Antibody Fv design against a betaproteobacterial glutaredoxin

The binder, an antibody Fv, covered a patch of glutaredoxin from Betaproteobacteria made up of a tryptophan-bearing loop, the charged helix after it, and a neighbouring strand leading into an acidic stretch. All structures and effects on binding described here were computed, not measured.

Target sequence: MTHGTPTSQAATCPAVLTLYGRAWCHLCDDMRAALEPLLAEFGARVDVIDIDADPALEARYNEAVPVLSCDGVELCRYHFDEVRVRAVLSARNNAPASPALP

Starting design: VH: EVQLVQSGAEVKKPGASVKVSCKASGYSLTYAYIHWVRQAPGQGLEWIGGIKPVGGETFYRRKFQGRVTMTADTSTSTVYMELSSLRSEDTAVYYCARIRFPTYGFAYWGQGTLVTVSS VL: DVQVTQSPSSLSASVGDRVTITCRSSESLLDSHGRTYLSWYLHKPGKAPQLLIYEVSKRASGVPDRFSGSGSGTDFTLTISSLQPEDFATYYCQQLLRYTSTFGQGTKVEIK

Predicted starting complex, target first:
């Protein structure tokens, strides 16, 4: 019996990144701008968090922003790392569509 | 939750000064810019200026340059706006406001402080 | 200084009407990152202004989807698709560029 094509992994959950930053932080605005083309290219989205609206986040990050993460894992901080971010987004979109062996 | 609580209403004579306070809770004041906006009776909203509490960096609308002073006390999470040489046209409700990253709209407003300037 | 001008200054409408308010800036509001910080506010007497729309077209948290924003460059529009009793208020556009801000003169929406 032929097995049907596996459901695309892109149809189950688009990639969601988290960007921690604050207002009037040029590096934070730079990272947002640099990230936008990759979000569009990969059909991904970002949750942008204002650390100054949460005392625990402000204490944790303080002056060390922006920070970009995915699934709780930091991808880059201060400056956008296009190579690493692209690799992570590509890996999520290109996850194997079928079991390892037939 | 971010809250901005302002000092109470004031009645002043022409030529006097007024100092309005804006106390923040639920967030760090250190890196936020606090803006001041007023509305005179029958008029629209008017931006006055803003302050970054750390370092005391200020930006004033040219109309108010020389009459307005904004200061901050980060230890009490409070900013102040002082307007001097008051005139009757300075009668207004004065608001403090803060932007939210990344929107840069004024998402948080104080309740407003009525300042009345009358003879 | 950047100036923003609203039109109309006031209007009368009934519940259920579509209302359109325009805002025109004296210069382009596009910043160096390709973003435009043009916001719309609702203001009722005795209350603080309420942010409705930020970055031209994005609704603030809790704002009903009957409110929408559009535009680019120097021309911007707030639309209320079906006016509700709580929508009778004064509306302001606001620009933010390089740490400074300007509000439009306001548009009062009154019950017909």
């Amino acid at each position: 019996m032929t097995h049907g094509t596996p459901t695309s992994q892109a149809a189950t959950c688009p990639a969601v990144l988290t960007l921690y930053g604050r207002a009037w932080c040029h590096l934070c605005d730079d990272m947002r701008a640099a990230l936008e083309p990759l979000l569009a290219e990969f059909g991904a989205r970002v949750d942008v968090i204002d650390i100054d609206a949460d005392p625990a986040l402000e204490a944790r990050y303080n002056e060390a922003v922006p920070v970009l993460s995915c699934d709780g894992v930091e991808l880059c901080r201060y400056h956008f790392d296009e190579v690493r971010v692209r690799a992570v987004l590509s890996a999520r979109n290109n996850a194997p569509a079928s079991p390892a062996l037939p | 939750e971010v809250q901005l609580v302002q000092s109470g209403a004031e009645v002043k004579k022409p030529g006097a000064s007024v100092k309005v306070s804006c106390k923040a809770s639920g967030y760090s004041l250190t890196y936020a810019y606090i803006h001041w906006v007023r509305q005179a009776p029958g008029q629209g909203l008017e931006w006055i200026g803003g302050i970054k509490p750390v370092g005391g960096e200020t930006f004033y609308r040219r109309k108010f340059q020389g009459r307005v002073t904004m200061t901050a006390d980060t230890s009490t999470s409070t900013v102040y706006m002082e307007l001097s040489s008051l005139r009757s046209e300075d009668t207004a409700v004065y608001y403090c406001a803060r932007i939210r990253f990344p929107t840069y709209g004024f998402a948080y407003w104080g309740q407003g402080t009525l300042v009345t300037v009358s003879s | 200084d950047v100036q923003v001008t609203q039109s109309p200054s006031s209007l009368s409408a009934s519940v259920g009407d579509r209302v359109t308010i325009t805002c025109r800036s004296s210069e382009s509001l596009l910043d160096s990152h390709g973003r435009t910080y043009l916001s719309w506010y609702l203001h009722k007497p005795g209350k603080a202004p309420q942010l409705l729309i930020y970055e031209v077209s994005k609704r603030a948290s809790g704002v009903p989807d009957r409110f929408s924003g559009s535009g680019s460059g120097t021309d911007f529009t707030l639309t209320i698709s079906s006016l509700q009793p709580e929508d009778f208020a004064t509306y302001y556009c606001q620009q933010l560029l390089r740490y400074t801000s300007t509000f439009g003169q306001g548009t009062k929406v009154e019950i017909k």

H: and L: mark the binder's heavy and light chains, and unprefixed residues belong to the target. Numbering is sequential along each chain. Each round began from the parent sequence, the best design up to that point.

1. Replacing H:tyrosine 27 with tryptophan and H:serine 28 with arginine left the modelled interface essentially unchanged. The larger ring settled against Ala53, which the tyrosine had only grazed, while the arginine gave up the serine's packing on Glu58. Gain and loss may have cancelled, and neither replacement was kept.

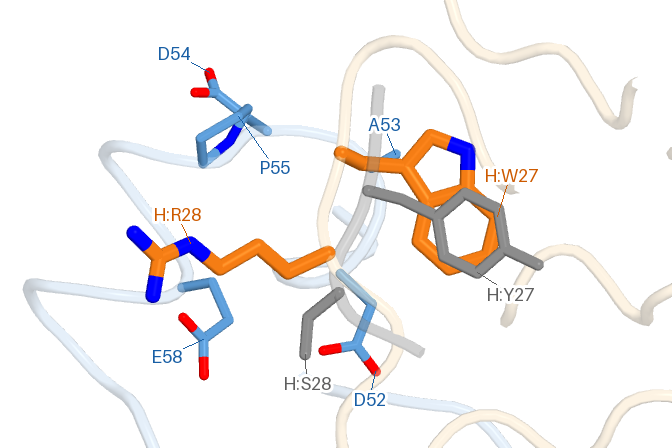
H:tyrosine 27 to tryptophan and H:serine 28 to arginine near Ala53 and Glu58, with old side chains gray, new ones orange and target residues blue. Throughout, dashed lines are the polar contacts of just the one model drawn; the text counts only contacts that most of the models share.

2. With H:isoleucine 99 to valine and L:arginine 35 to tryptophan, the modelled interface deteriorated. H:Ile99 had rested on Ala23 and Trp24, and L:Arg35 had formed a salt bridge with Glu36 despite lying near the like-charged Arg32. The variant could not be placed reliably, so the cause remained open.

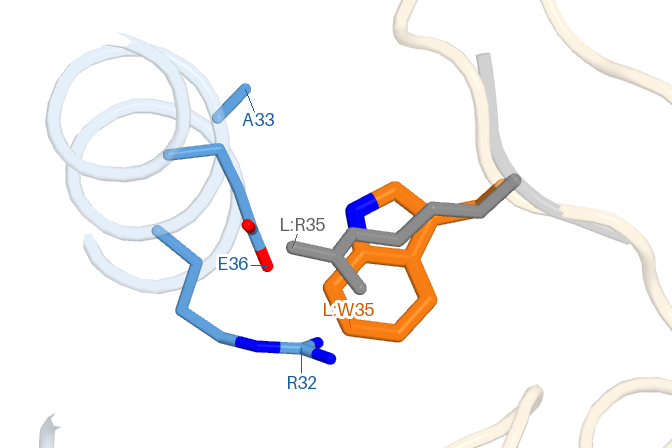
L:arginine 35 to tryptophan, overlaid on the parent pose, with Arg32, Ala33 and Glu36.

3. The modelled interface deteriorated after H:tyrosine 31 to tryptophan and H:proline 102 to leucine. H:Tyr31 had lain against Arg22 and hydrogen-bonded to Glu63, while H:Pro102 had touched Arg32 and Val48. No dependable pose emerged; losing either the hydroxyl or the proline's restraint on CDR-H3 could have mattered.

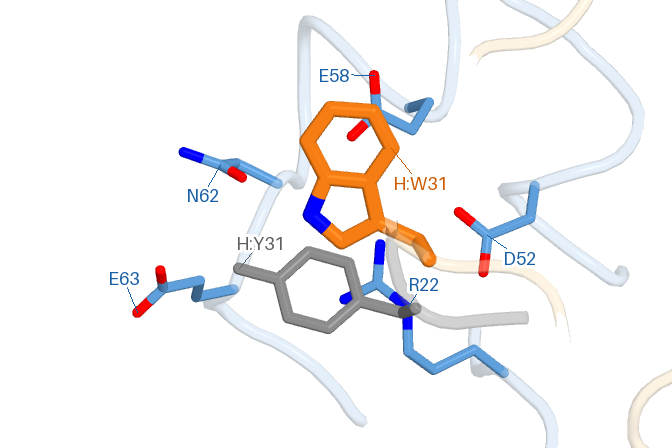
H:tyrosine 31 to tryptophan, overlaid on the parent pose, with Arg22 and Glu63.

4. This round combined H:proline 102 to serine, H:tyrosine 108 to proline, L:histidine 33 to aspartate and L:tyrosine 99 to leucine, and the modelled interface deteriorated. L:His33 had sat beside Asp29 and Asp30, where another carboxylate would probably be repelled, and L:Tyr99 had contacted Trp24. The new pose was uncertain, and the four effects could not be separated.

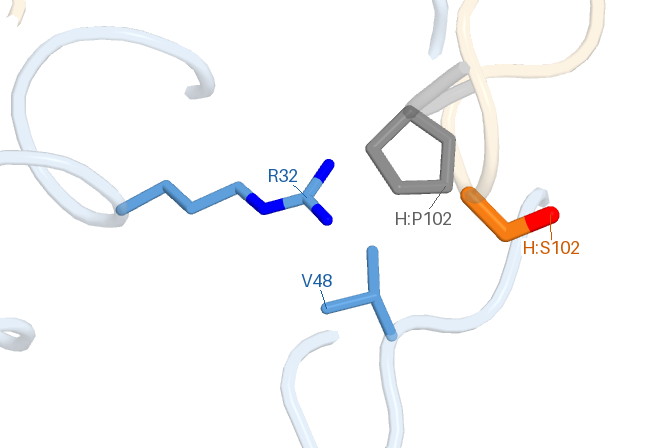
H:proline 102 to serine beside Arg32 and Val48.

5. H:tyrosine 33 to lysine, paired with H:tyrosine 104 to phenylalanine, made the modelled interface deteriorate. Both rings had pressed on Trp24, and H:Tyr104 had also hydrogen-bonded to Asp29 and the Trp24 backbone. The variant lacked a trustworthy pose, but the missing ring at one site and the missing hydroxyl at the other were both plausible costs.

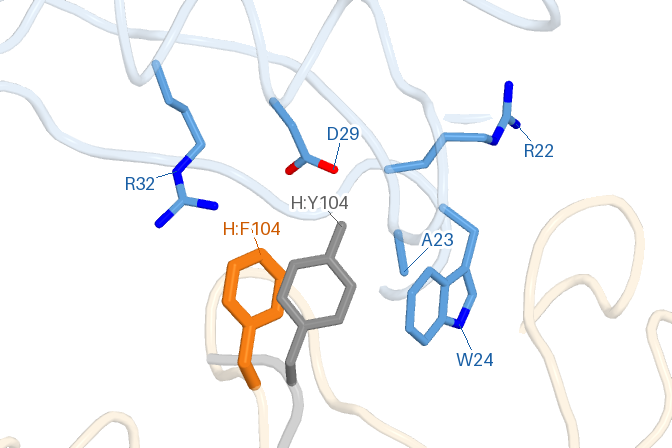
H:tyrosine 104 to phenylalanine, overlaid on the parent pose, with Ala23, Trp24 and Asp29.

6. On its own, H:arginine 98 to aspartate caused the modelled interface to deteriorate. This CDR-H3 arginine had made a salt bridge with Asp50. Reversing its charge near Asp50 and Asp52 probably turned attraction into repulsion, although no reliable pose was available to show it.

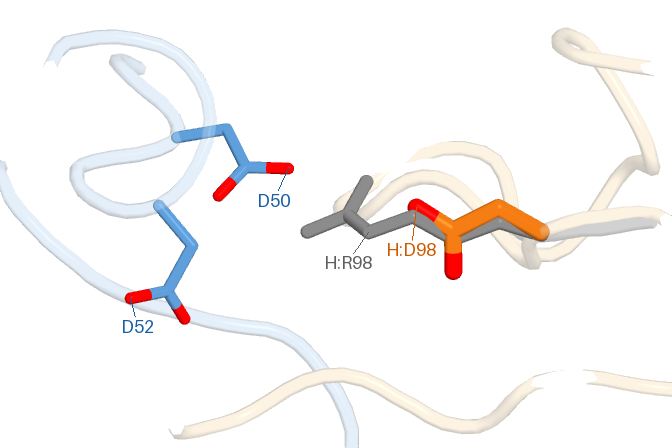
H:arginine 98 to aspartate, overlaid on the parent pose, with Asp50 and Asp52.

7. After H:serine 28 to threonine and H:arginine 100 to threonine, the modelled interface improved, and both entered the parent sequence. The threonines only brushed Glu58 and Asp50, respectively, so their own contacts explained little. Elsewhere in CDR-H1, H:Tyr27 gained packing on Pro55, H:Thr30 on Glu58 and H:Ala32 on Asp52, suggesting that the loop sat closer.

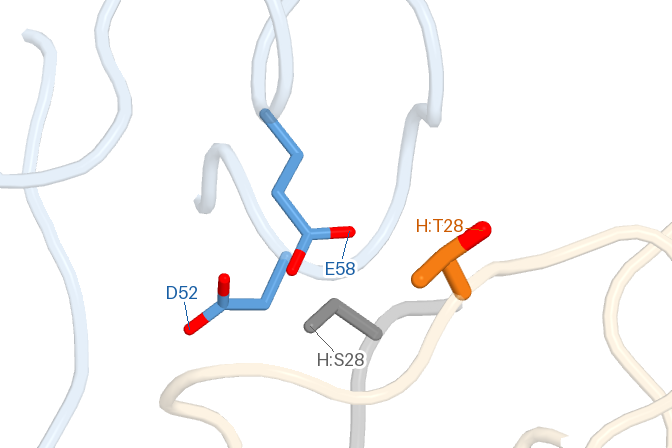
H:serine 28 to threonine beside Asp52 and Glu58.

8. L:histidine 33 to asparagine came with L:tyrosine 99 to glycine, and the modelled interface deteriorated sharply. The histidine had hydrogen-bonded to Asp30, and the tyrosine had leaned on Trp24. Glycine removed that ring and may have loosened CDR-L3, but the variant had no clear pose and neither replacement was isolated.

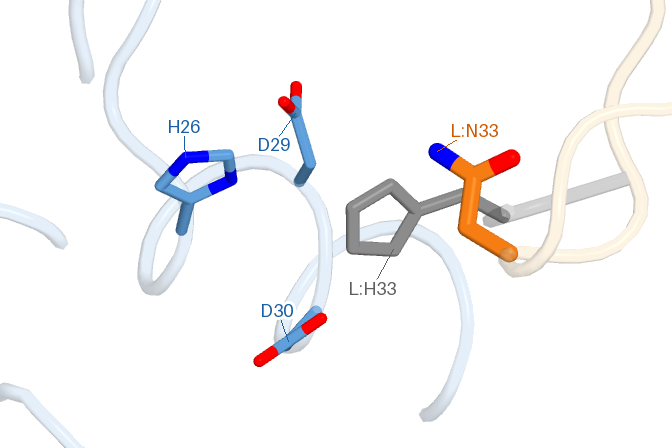
L:histidine 33 to asparagine beside His26, Asp29 and Asp30.

9. The replacements were H:tyrosine 31 to glutamine, H:tyrosine 33 to leucine, H:threonine 100 to tryptophan and L:histidine 33 to threonine. The modelled interface deteriorated. H:Leu33 still met Trp24, and H:Trp100 added packing on Asp50 and Ala53. However, H:Gln31 lost Arg22, Asn62 and Glu63, L:Thr33 lost the bond to Asp30, and the bridge from L:Arg35 to Glu36 disappeared. These losses apparently outweighed the added packing.

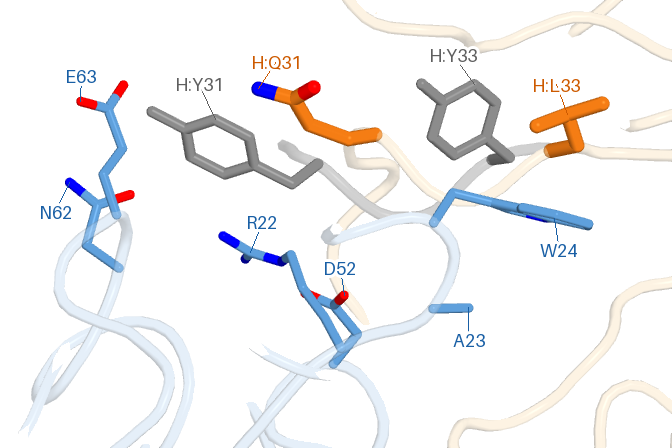
H:tyrosine 31 to glutamine and H:tyrosine 33 to leucine, with Arg22, Trp24, Asn62 and Glu63.

10. Following H:phenylalanine 59 to isoleucine and L:leucine 96 to methionine, the modelled interface deteriorated. Both positions, in CDR-H2 and CDR-L3, touched Trp24 before and after, so the contacts did not explain the result. Shape around the indole may have mattered as well as hydrophobicity.

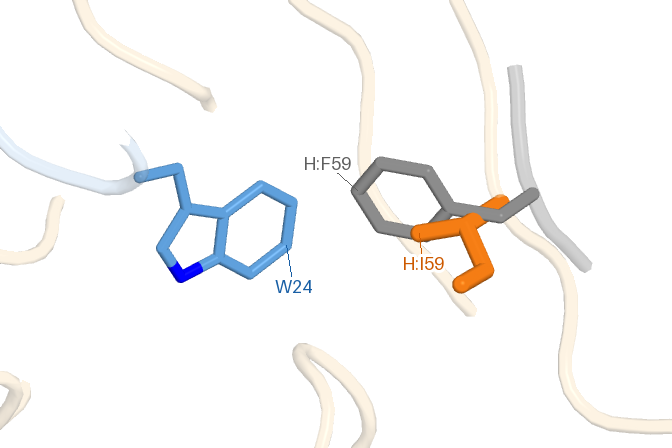
H:phenylalanine 59 to isoleucine beside Trp24.

11. The single replacement H:tyrosine 104 to asparagine improved the modelled interface and was carried forward. The asparagine kept the hydrogen bonds to Asp29 and the Trp24 backbone and still lay against Trp24, so a compact amide seemed to do the polar work with less bulk. CDR-L1 also rearranged its contacts: L:His33 left Asp29 and Asp30 for His26, and L:Arg35 moved from Arg32 onto those aspartates.

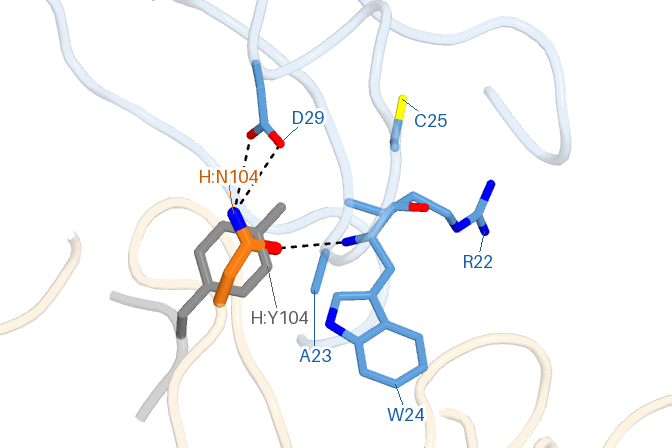
H:tyrosine 104 to asparagine beside Ala23, Trp24 and Asp29.

12. Together, H:threonine 28 to asparagine, H:phenylalanine 101 to tyrosine, L:lysine 58 to isoleucine and L:leucine 96 to glutamine made the modelled interface deteriorate greatly. H:Tyr101 kept most of the phenylalanine's contacts and bonded to the Cys28 backbone, but lost Leu19. L:Ile58 gave up a salt bridge with Glu36, L:Gln96 scarcely reached Trp24, and H:Asn28 stayed peripheral. Any of the losses could have contributed.

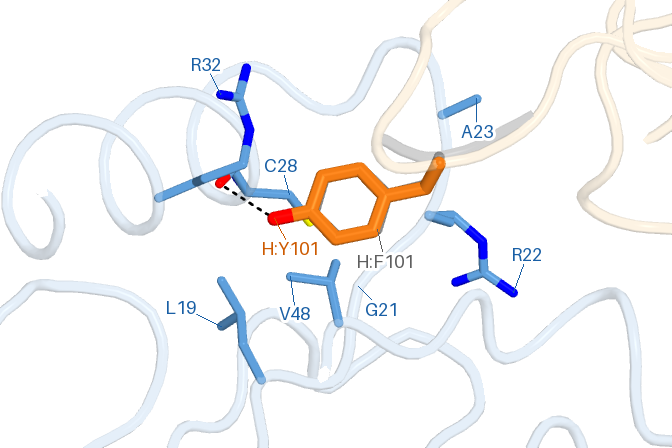
H:phenylalanine 101 to tyrosine among Leu19, Gly21, Cys28 and Val48.

13. Reverting H:threonine 100 to arginine alongside L:histidine 33 to asparagine brought a steep deterioration in the modelled interface. H:Thr100 had only skimmed Ala23 and Asp50, and L:His33 had rested on His26. These modest contacts did not account for so large an effect, and the variant could not be positioned with confidence.

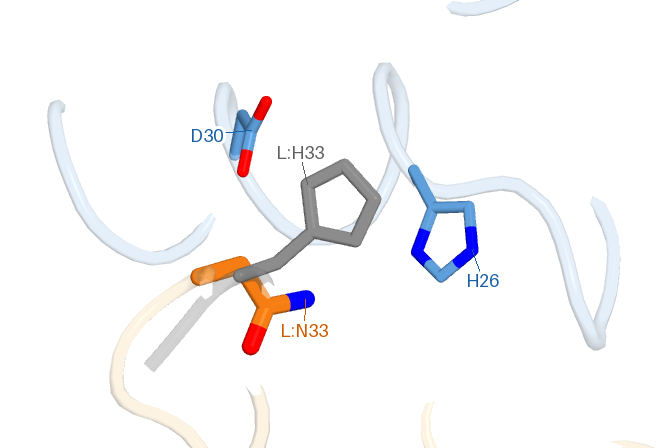
L:histidine 33 to asparagine, overlaid on the parent pose, with His26 and Asp30.

14. With H:threonine 28 to serine, H:asparagine 104 to tyrosine, L:histidine 33 to asparagine and L:arginine 98 to lysine, the modelled interface deteriorated markedly. H:Ser28 gained hydrogen bonds to Asp52 and Glu58, L:Asn33 gained one to His26, and L:Lys98 grazed Trp24. Yet packing was lost between H:Ala32 and Asp52, H:His35 and Trp24, and L:Arg35 and Asp30. Undoing round 11 probably contributed, and the extra bonds did not compensate.

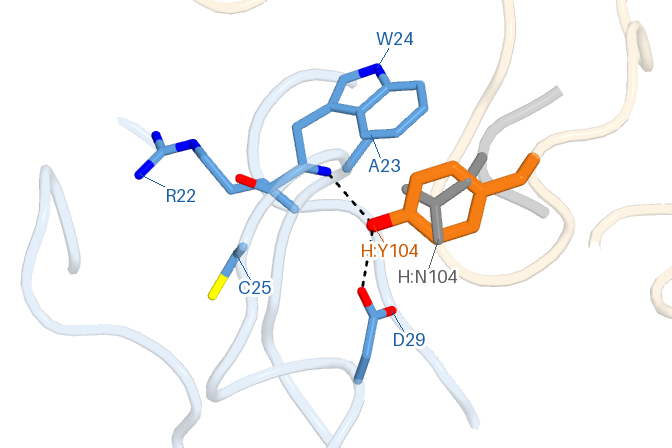
H:asparagine 104 to tyrosine beside Ala23, Trp24 and Asp29.

15. H:asparagine 104 to serine was tried alone, and the modelled interface deteriorated severely. No credible pose remained. Serine was probably too short to span Asp29 and the Trp24 backbone, as both asparagine and tyrosine had done, so being small and polar appeared insufficient here.

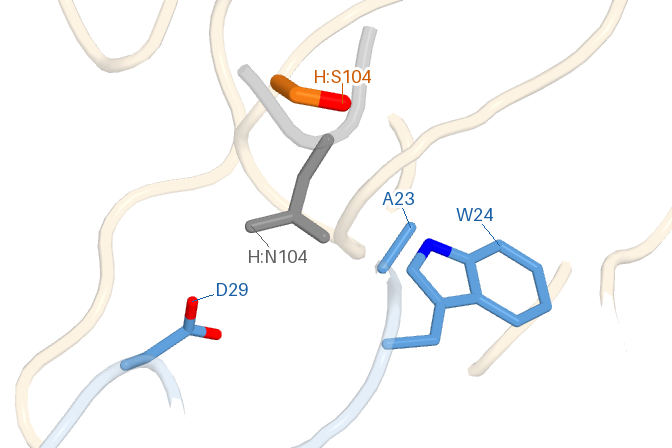
H:asparagine 104 to serine, overlaid on the parent pose, with Ala23, Trp24 and Asp29.

16. L:tyrosine 37 to tryptophan and L:leucine 97 to arginine improved the modelled interface and joined the parent sequence. The tryptophan traded a hydrogen bond to Asp29 for packing on Trp24 and Asp29, while the arginine made only glancing contact with Trp24. H:Tyr31 and H:Thr100 gained bonds to Glu58 and Asp50, respectively, though H:His35 and H:Ile99 came away from Trp24. The broader ring may have helped, but it was not tested alone.

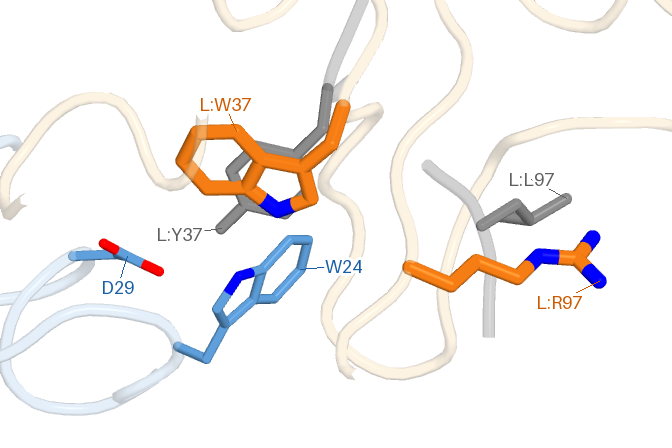
L:tyrosine 37 to tryptophan and L:leucine 97 to arginine, with Trp24 and Asp29.

17. This round brought H:glycine 26 to tyrosine, H:isoleucine 99 to valine, L:histidine 33 to asparagine and L:arginine 35 to tyrosine. The modelled interface improved, and all four were kept. In a shifted pose, L:Tyr35 lay along Arg32 and Ala33 and bonded to Glu36 and the Ala33 backbone. L:Asn33 hydrogen-bonded to Asp30, formerly the arginine's salt-bridge partner. H:Val99 reached both Ala23 and Trp24, whereas H:Tyr26 made no lasting contact. L:Asn33 had appeared in three much poorer variants, so its value may have depended on the accompanying replacements.

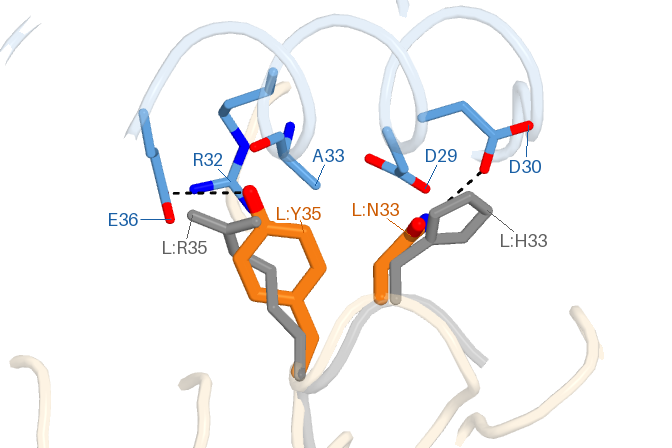
L:arginine 35 to tyrosine and L:histidine 33 to asparagine near Asp30, Arg32, Ala33 and Glu36, with the old binder overlaid on the new pose.

18. After H:phenylalanine 101 to tyrosine and L:tyrosine 99 to tryptophan, the modelled interface deteriorated sharply. H:Tyr101 again bonded to the Cys28 backbone, this time losing Ala23. L:Tyr99 had touched Trp24, Cys25 and His26 and bonded to Asp29, and the tryptophan retained none of this. That loss, the cost of burying a hydroxyl at H:Tyr101, or both could have been responsible.

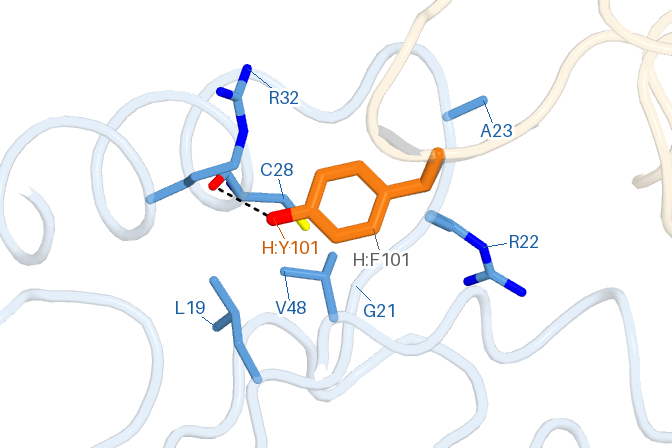
H:phenylalanine 101 to tyrosine among Gly21, Ala23, Cys28 and Val48.

The best design was that of round 17, which accumulated the replacements from rounds 7, 11, 16 and 17. Its interface was modelled with confidence and was predicted to be far better than the starting one.

Final design: VH: EVQLVQSGAEVKKPGASVKVSCKASYYTLTYAYIHWVRQAPGQGLEWIGGIKPVGGETFYRRKFQGRVTMTADTSTSTVYMELSSLRSEDTAVYYCARVTFPTNGFAYWGQGTLVTVSS VL: DVQVTQSPSSLSASVGDRVTITCRSSESLLDSNGYTWLSWYLHKPGKAPQLLIYEVSKRASGVPDRFSGSGSGTDFTLTISSLQPEDFATYYCQQLRRYTSTFGQGTKVEIK

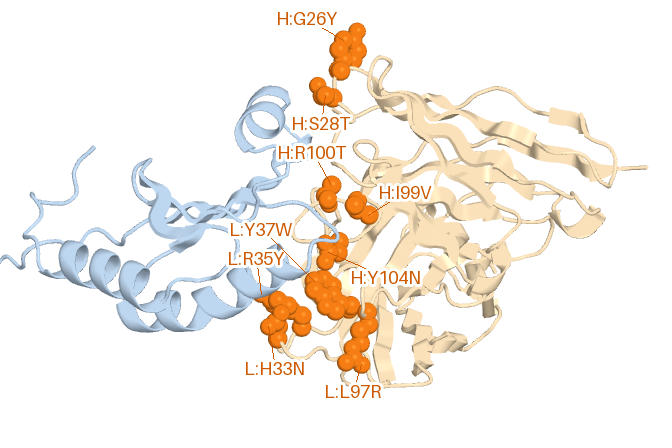
The final complex, with the target pale blue, the binder pale orange and side chains that differ from the start as orange spheres.

Overall, the predictions favored a binder that surrounded Trp24 with aromatic rings, including H:Tyr33, H:Trp47, H:Phe59, H:Phe106 and L:Tyr99. In CDR-H3 they favored the nonpolar ring of H:Phe101 among Gly21, Cys28 and Val48, the amide of H:Asn104 linking Trp24 to Asp29, and the positive H:Arg98 near Asp50 and Asp52. At the edges, H:Tyr31 covered Arg22, Asn62 and Glu63, while the neutral L:Asn33, L:Tyr35 and L:Trp37 met the charged helix with hydrogen bonds and packing.

The clearest things to avoid, each tested alone, were aspartate in place of H:Arg98 and serine in place of H:Asn104. Replacements of H:Tyr31, H:Tyr33, H:Phe101, H:Pro102, L:Leu96 or L:Tyr99 also consistently accompanied poorer predictions, though always alongside other changes.